User: The target is a type II toxin-antitoxin system VapC family toxin from an Actinomycetes bacterium.

Target sequence: MRLLLDTHVAIWFFEDPGLLTNEAREVVEDSANVSYLSAASVWEWALKQALGRISTPTELDAGAVRAGFEELPVTWAHGRAAAALPALHGDPFDRILVAQATLEDLVLLTRDRRVAQYPIATMLA

Starting nanobody, numbered sequentially: QVQLVESGGGLVQAGGSLRLSCAASGFPDNNYHGYWYRQAPGKEREWVAAIERLSGYIRYADSVKGRFTISRDNAKNTVYLQMNSLKPEDTAVYYCNVGYIDSDRRLTYYWGQGTQVTVSA

A model of the two together, with the target as the first chain:
Amino acid sequence: MRLLLDTHVAIWFFEDPGLLTNEAREVVEDSANVSYLSAASVWEWALKQALGRISTPTELDAGAVRAGFEELPVTWAHGRAAAALPALHGDPFDRILVAQATLEDLVLLTRDRRVAQYPIATMLA
Amino acid sequence: QVQLVESGGGLVQAGGSLRLSCAASGFPDNNYHGYWYRQAPGKEREWVAAIERLSGYIRYADSVKGRFTISRDNAKNTVYLQMNSLKPEDTAVYYCNVGYIDSDRRLTYYWGQGTQVTVSA
């Protein structure tokens, strides 16, 4: 499987995988699968840290390197696809992740039920 | 010209079964993700099931897990929804939806007109 972890799922996996569902943890730990981390998630996390809304020093990109995740850059195609999504809610970080999962054929790991309403493949994490 | 045409809706008693079909025509290939949505009277449209274009990964809404099965036949360009153990709360208009990805990697969503499913007590 080709997996995309949303921002919080990635943090939980790096800091305490026991916070994930058994299914989500097992697929991320399975070496037959490839896990991606989006540049959009790195931006979201770094922005929240800079605004003082997150006290943990965790750097998502460093965690991804240590875990062997692949970098997923945000492309122009991803930007166009984010605009084409149904107007379910306005969080631009979530819309970019959904667009990336749709175009790159990734299963999006998330706990957010609002994200699960997008027309994409998601797994409860 | 692209069209999605749903069929297979109707009236059924609780505990019964229906199979919905979504015939996709006018696409140059089958390079699309398939989805089913439903809308009950006075409620917002809600997602029901998804099937990915390449991996075939399947996902269901909690309210239908174990009762509904999504599938696709690429040779017929058709997406199906098998609905078993139907309940009155499954009464809704069911919509086929596809996310088509063209050779330029442009994503476009298409919707069918819907098919009515009515489950009587």

Advisor: Every structure and binding effect here is a model's prediction, untested by experiment.

User: Would you expect Y109H to help this binder engage the target?

Advisor: No, it should hinder engagement. Y109 in CDR3 lies against the target's A84, L85, P86 and P119. The smaller, more polar histidine may cover this nonpolar patch less well, but the variant has no reliable placement to inspect.

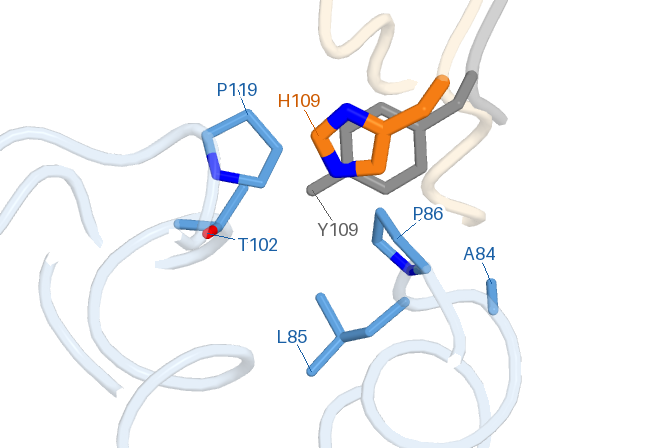
Y109H near target A84, L85, P86 and P119, with the old side chain gray, the new one orange and target residues blue. Each close-up shows one of several predicted models, with close polar atoms joined by dashes; the discussion ignores those that don't recur across predictions.

User: Does the Y109R variant represent an improvement in binding?

Advisor: No, a large predicted regression. The binding mode becomes uncertain, plausibly because a flexible, charged side chain suits that same patch poorly.

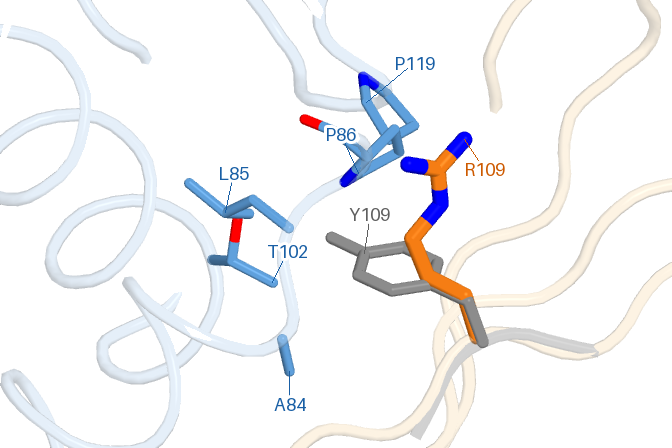
Y109R, overlaid on the earlier design's pose, near target L85, P86 and P119.

User: Should Y35L with R53P be avoided?

Advisor: Yes, predicted binding drops sharply, with no dependable pose. Y35 in CDR1 touches target P119 and I120 and hydrogen-bonds to the P119 backbone. R53 in CDR2 forms a salt bridge with target D105 and a hydrogen bond to the L103 backbone. Neither new side chain can make those bonds, so either loss could matter.

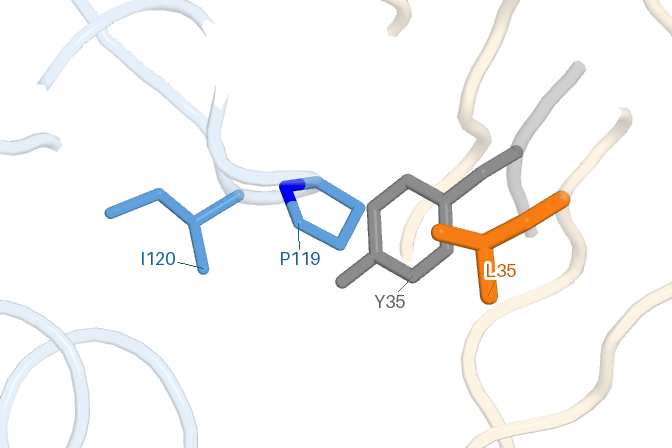
Y35L beside target P119 and I120.

User: Would you expect R53F, R59L, R105K and Y109L together to help?

Advisor: No, they should hinder engagement severely. Besides changing R53 and Y109, this step removes CDR2 R59's hydrogen bonds to target A116, I120 and T122. Lysine might preserve CDR3 R105's salt bridge with target E104, but the complex is too uncertain to tell.

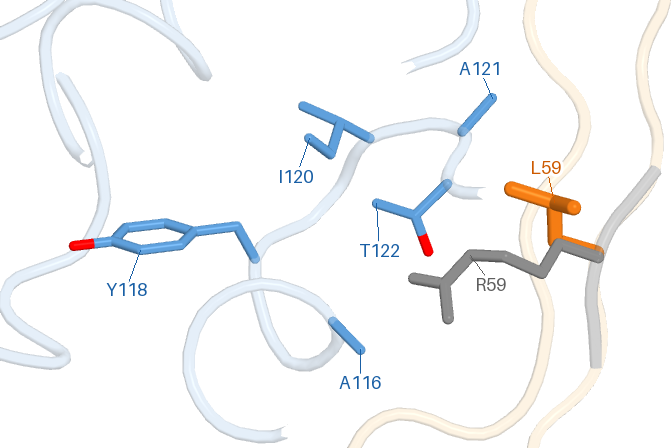
R59L, overlaid on the earlier design's pose, near target A116, I120 and T122.

User: Is L107M an improvement?

Advisor: No, a large predicted regression. L107 in CDR3 rests against target A81 and T102. Methionine is also hydrophobic, yet the model cannot place the variant reliably, suggesting that leucine's branched shape matters.

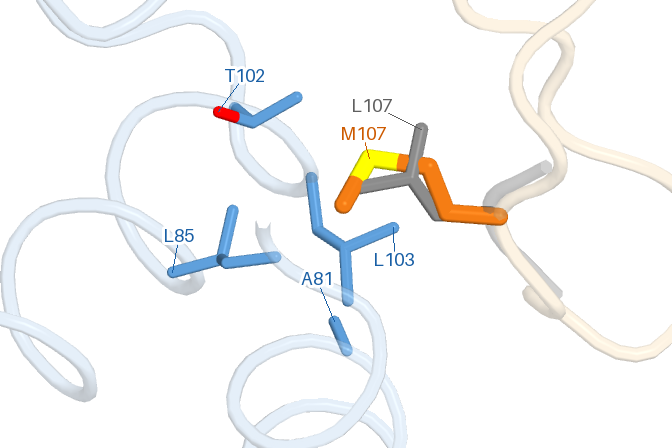
L107M near target A81 and T102.

User: Should the combination of R53T, Y57T, L107V and Y109F be avoided?

Advisor: Yes, modelled binding falls steeply and the pose is unresolved. Y57 in CDR2 covers target M1, V107 and A121, which threonine may be too short to reach. The other side chains also shrink, so no single cause stands out.

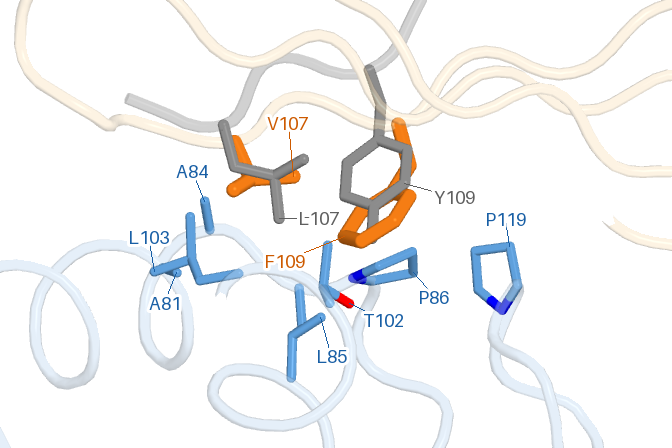
Y109F and L107V near target A81, L85, T102 and P119.

User: Would you expect Y35H, R59Q, R105T and Y109W together to help?

Advisor: No, they should greatly weaken engagement. Threonine cannot keep the salt bridge to target E104, and both rings flanking target P119 change size. With no trustworthy complex, these remain possible causes only.

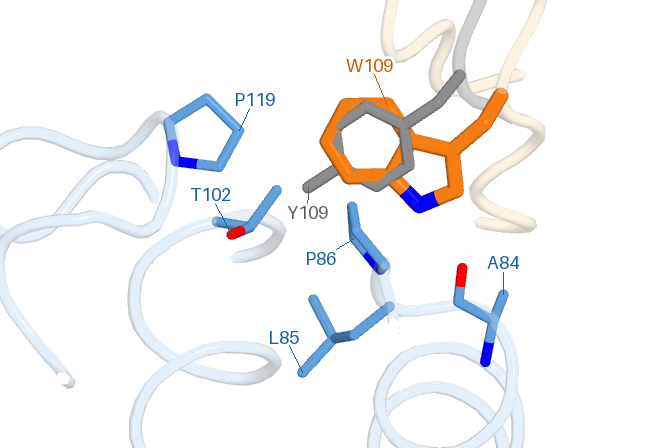
Y109W near target L85, P86 and P119.

User: Does R53W improve binding?

Advisor: No, it is a predicted regression. Tryptophan only grazes target D105, losing the salt bridge and the hydrogen bond to target L103. Binder S55 and Y57 gain hydrogen bonds to target D105 and T122 respectively, but these apparently do not compensate.

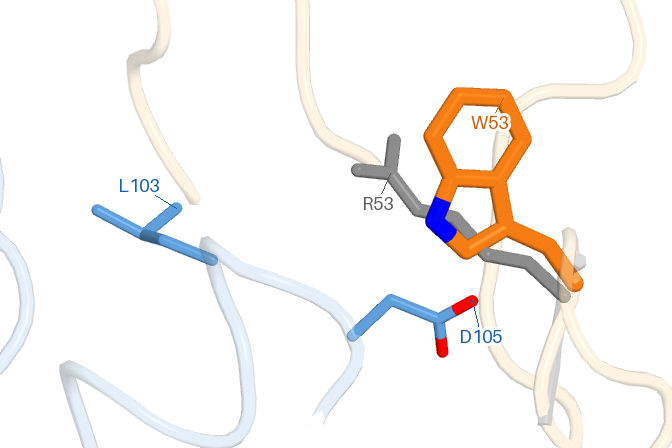
R53W beside target L103 and D105.

User: Should E52M with S55G be avoided?

Advisor: No, the pair boosts predicted binding and gives the new working design. In CDR2, E52 touches target A121, while M52 also reaches D105 and L106. Removing a negative charge near acidic D105 may help. Position 55 has no steady contact either way, though glycine could relax the loop, so the credit cannot be divided. Binder Y57 also gains a hydrogen bond to the target's T122 backbone.

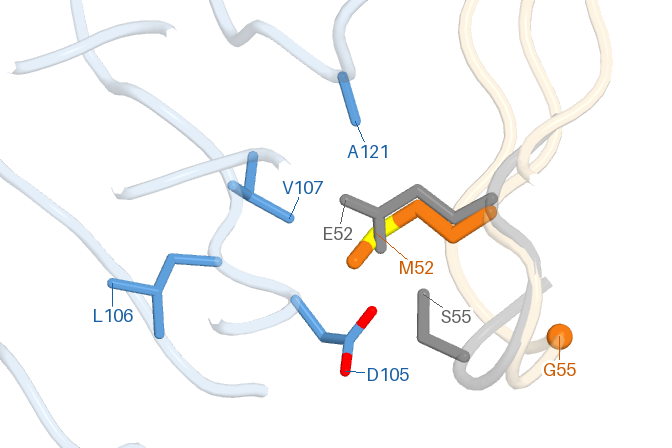
E52M and S55G near target D105, L106 and A121.

User: Would you expect L54R, N97Y, L107W and Y109I together to help?

Advisor: No, they should hinder engagement badly, leaving no credible pose. L54 in CDR2 lies against target D105, and N97 in CDR3 only skims target P119. Bulky rings at 97 and 107 might crowd the interface, but none of the substitutions is isolated.

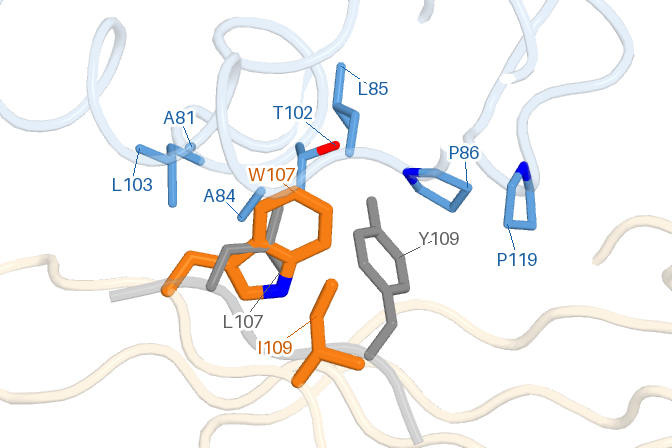
L107W and Y109I near target A81, L85, T102 and P119.

User: Is the variant with Y35V, Y57F, R106V and Y109G an improvement?

Advisor: No, a large predicted regression, with uncertain placement. In the working design, Y35 and Y109 hydrogen-bond to the target's P119 backbone and Y57 to that of T122. All lose their hydroxyls, and 35 and 109 their rings, which may outweigh any relief from removing CDR3 R106's charge beside target R80.

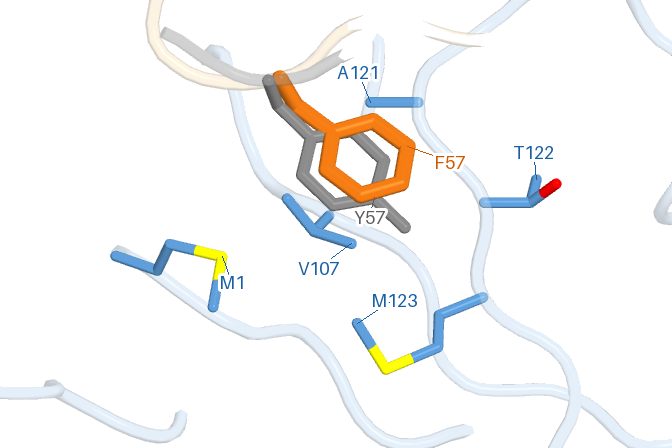
Y57F near target M1, V107, T122 and M123.

User: Should R59P, S103D, R106Y and Y109H together be avoided?

Advisor: No, they boost predicted binding, and all join the working design. Y106 keeps the contact with target R80 without arginine's like charge, a plausible gain. P59 gives up hydrogen bonds to target A116 and T122 and settles against A121, as does binder A50, while binder Y57 loses its hold on A121 and T122. Binder position 103 in CDR3 still makes no lasting contact, and H109 retains only target P119. Since Y109H alone is unfavorable in the starting design, the other substitutions may offset it or change its setting.

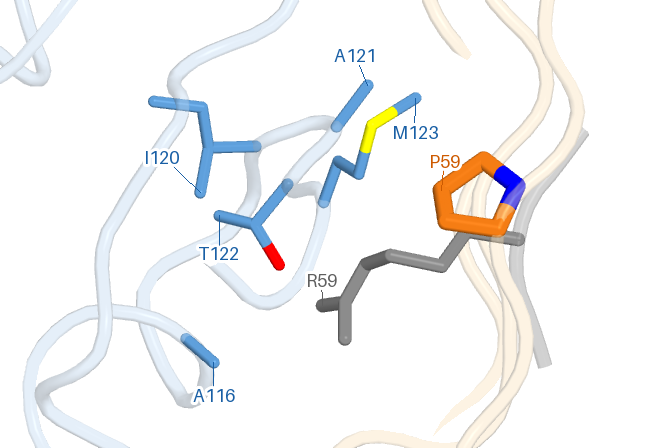
R59P near target A116, A121 and T122.

User: Would you expect H33K with H109M to help?

Advisor: No, they should hinder engagement strongly, and the pose becomes unreliable. H33 in CDR1 hydrogen-bonds to the target's T102 backbone, and H109 leans on target P119. Flexible chains may replace these rings poorly, though either substitution could be responsible.

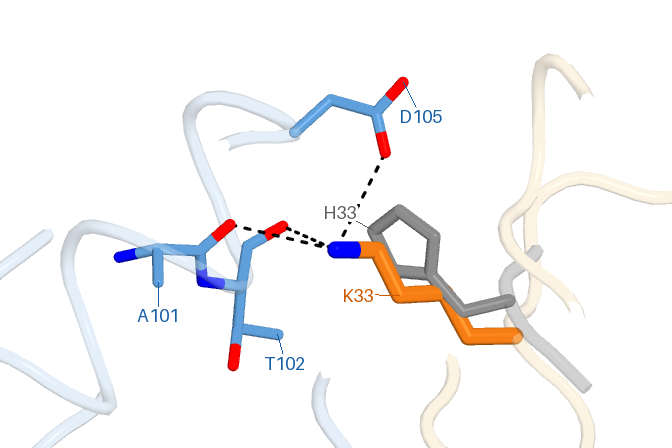
H33K near target A101, T102 and D105.

User: Does N97L represent an improvement?

Advisor: Yes, a predicted improvement, and it enters the working design. Leucine sits against target P119, which asparagine hardly reaches, and a nonpolar side chain probably suits the proline ring better. Binder Y37 loses contact with P119, but framework W47 gains a hydrogen bond to the target's I120 backbone. Binder I101 and H109 also reach target T102 and L85 respectively.

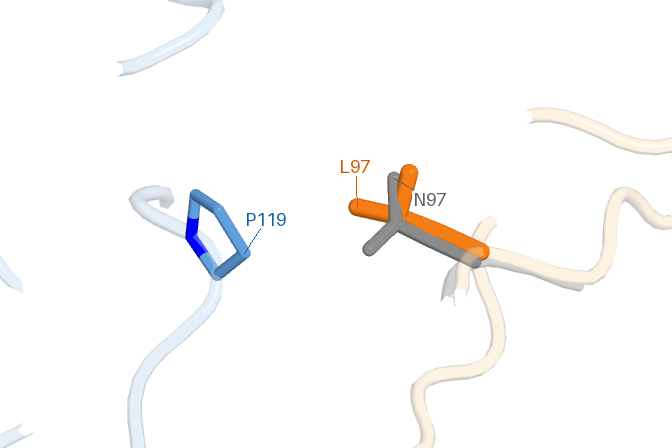
N97L beside target P119.

User: Should Y106D be avoided?

Advisor: Not necessarily; it is predicted to be about neutral. Aspartate trades tyrosine's packing against target R80 for a salt bridge, perhaps an even exchange given the cost of shedding water from charges. The working design keeps Y106.

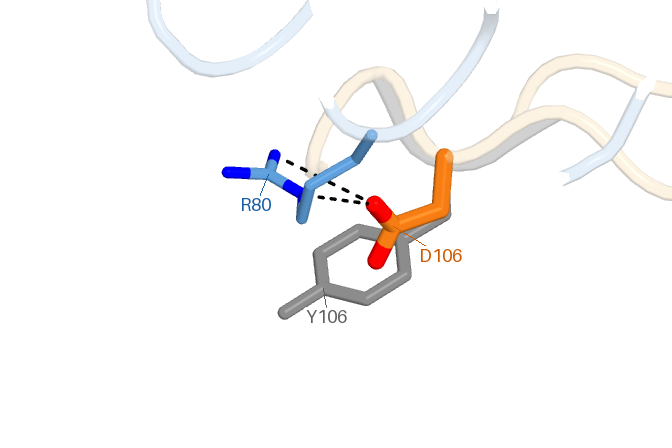
Y106D beside target R80.

User: Which design comes out best overall?

Advisor: The one carrying E52M, S55G, R59P, N97L, S103D, R106Y and Y109H, which is predicted to bind far better than the start, with a confidently modelled interface.

Its sequence is: QVQLVESGGGLVQAGGSLRLSCAASGFPDNNYHGYWYRQAPGKEREWVAAIMRLGGYIPYADSVKGRFTISRDNAKNTVYLQMNSLKPEDTAVYYCLVGYIDDDRYLTHYWGQGTQVTVSA

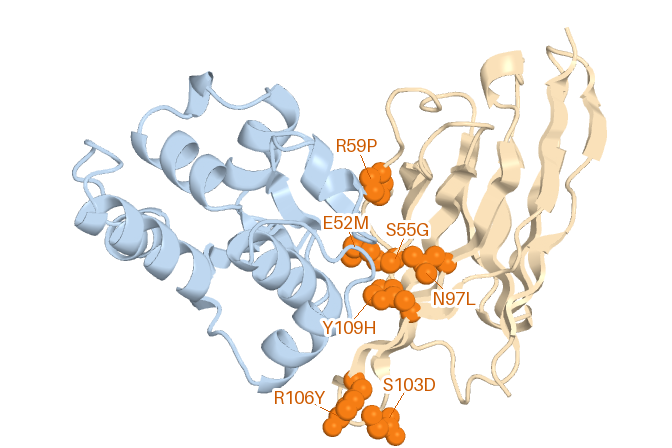
The final complex, with the target pale blue, the binder pale orange and side chains that differ from the start as orange spheres.

User: What does this target want from a binder?

Advisor: The predictions favor close packing around target P119, from binder Y35, L97 and a ring at 109, and nonpolar contact with target A121, from binder A50, M52 and P59. Binder L107 fits against target A81 and T102, and Y57 covers target M1, V107 and M123.

Binder H33, Y35, Y37, W47 and H109 hydrogen-bond to the target's backbone. Salt bridges pair binder R53 with target D105, binder R105 with target E104, and binder D62 with target R113. Opposite target R80, tyrosine and aspartate fare about equally at 106.

The predictions argue against tryptophan at 53, methionine at 107 and arginine at 109, and support histidine at 109 only alongside other substitutions. Changes at 33, 35, 57 and 105 appear only in unfavorable combinations, so keeping those residues is prudent, though their individual importance is less certain.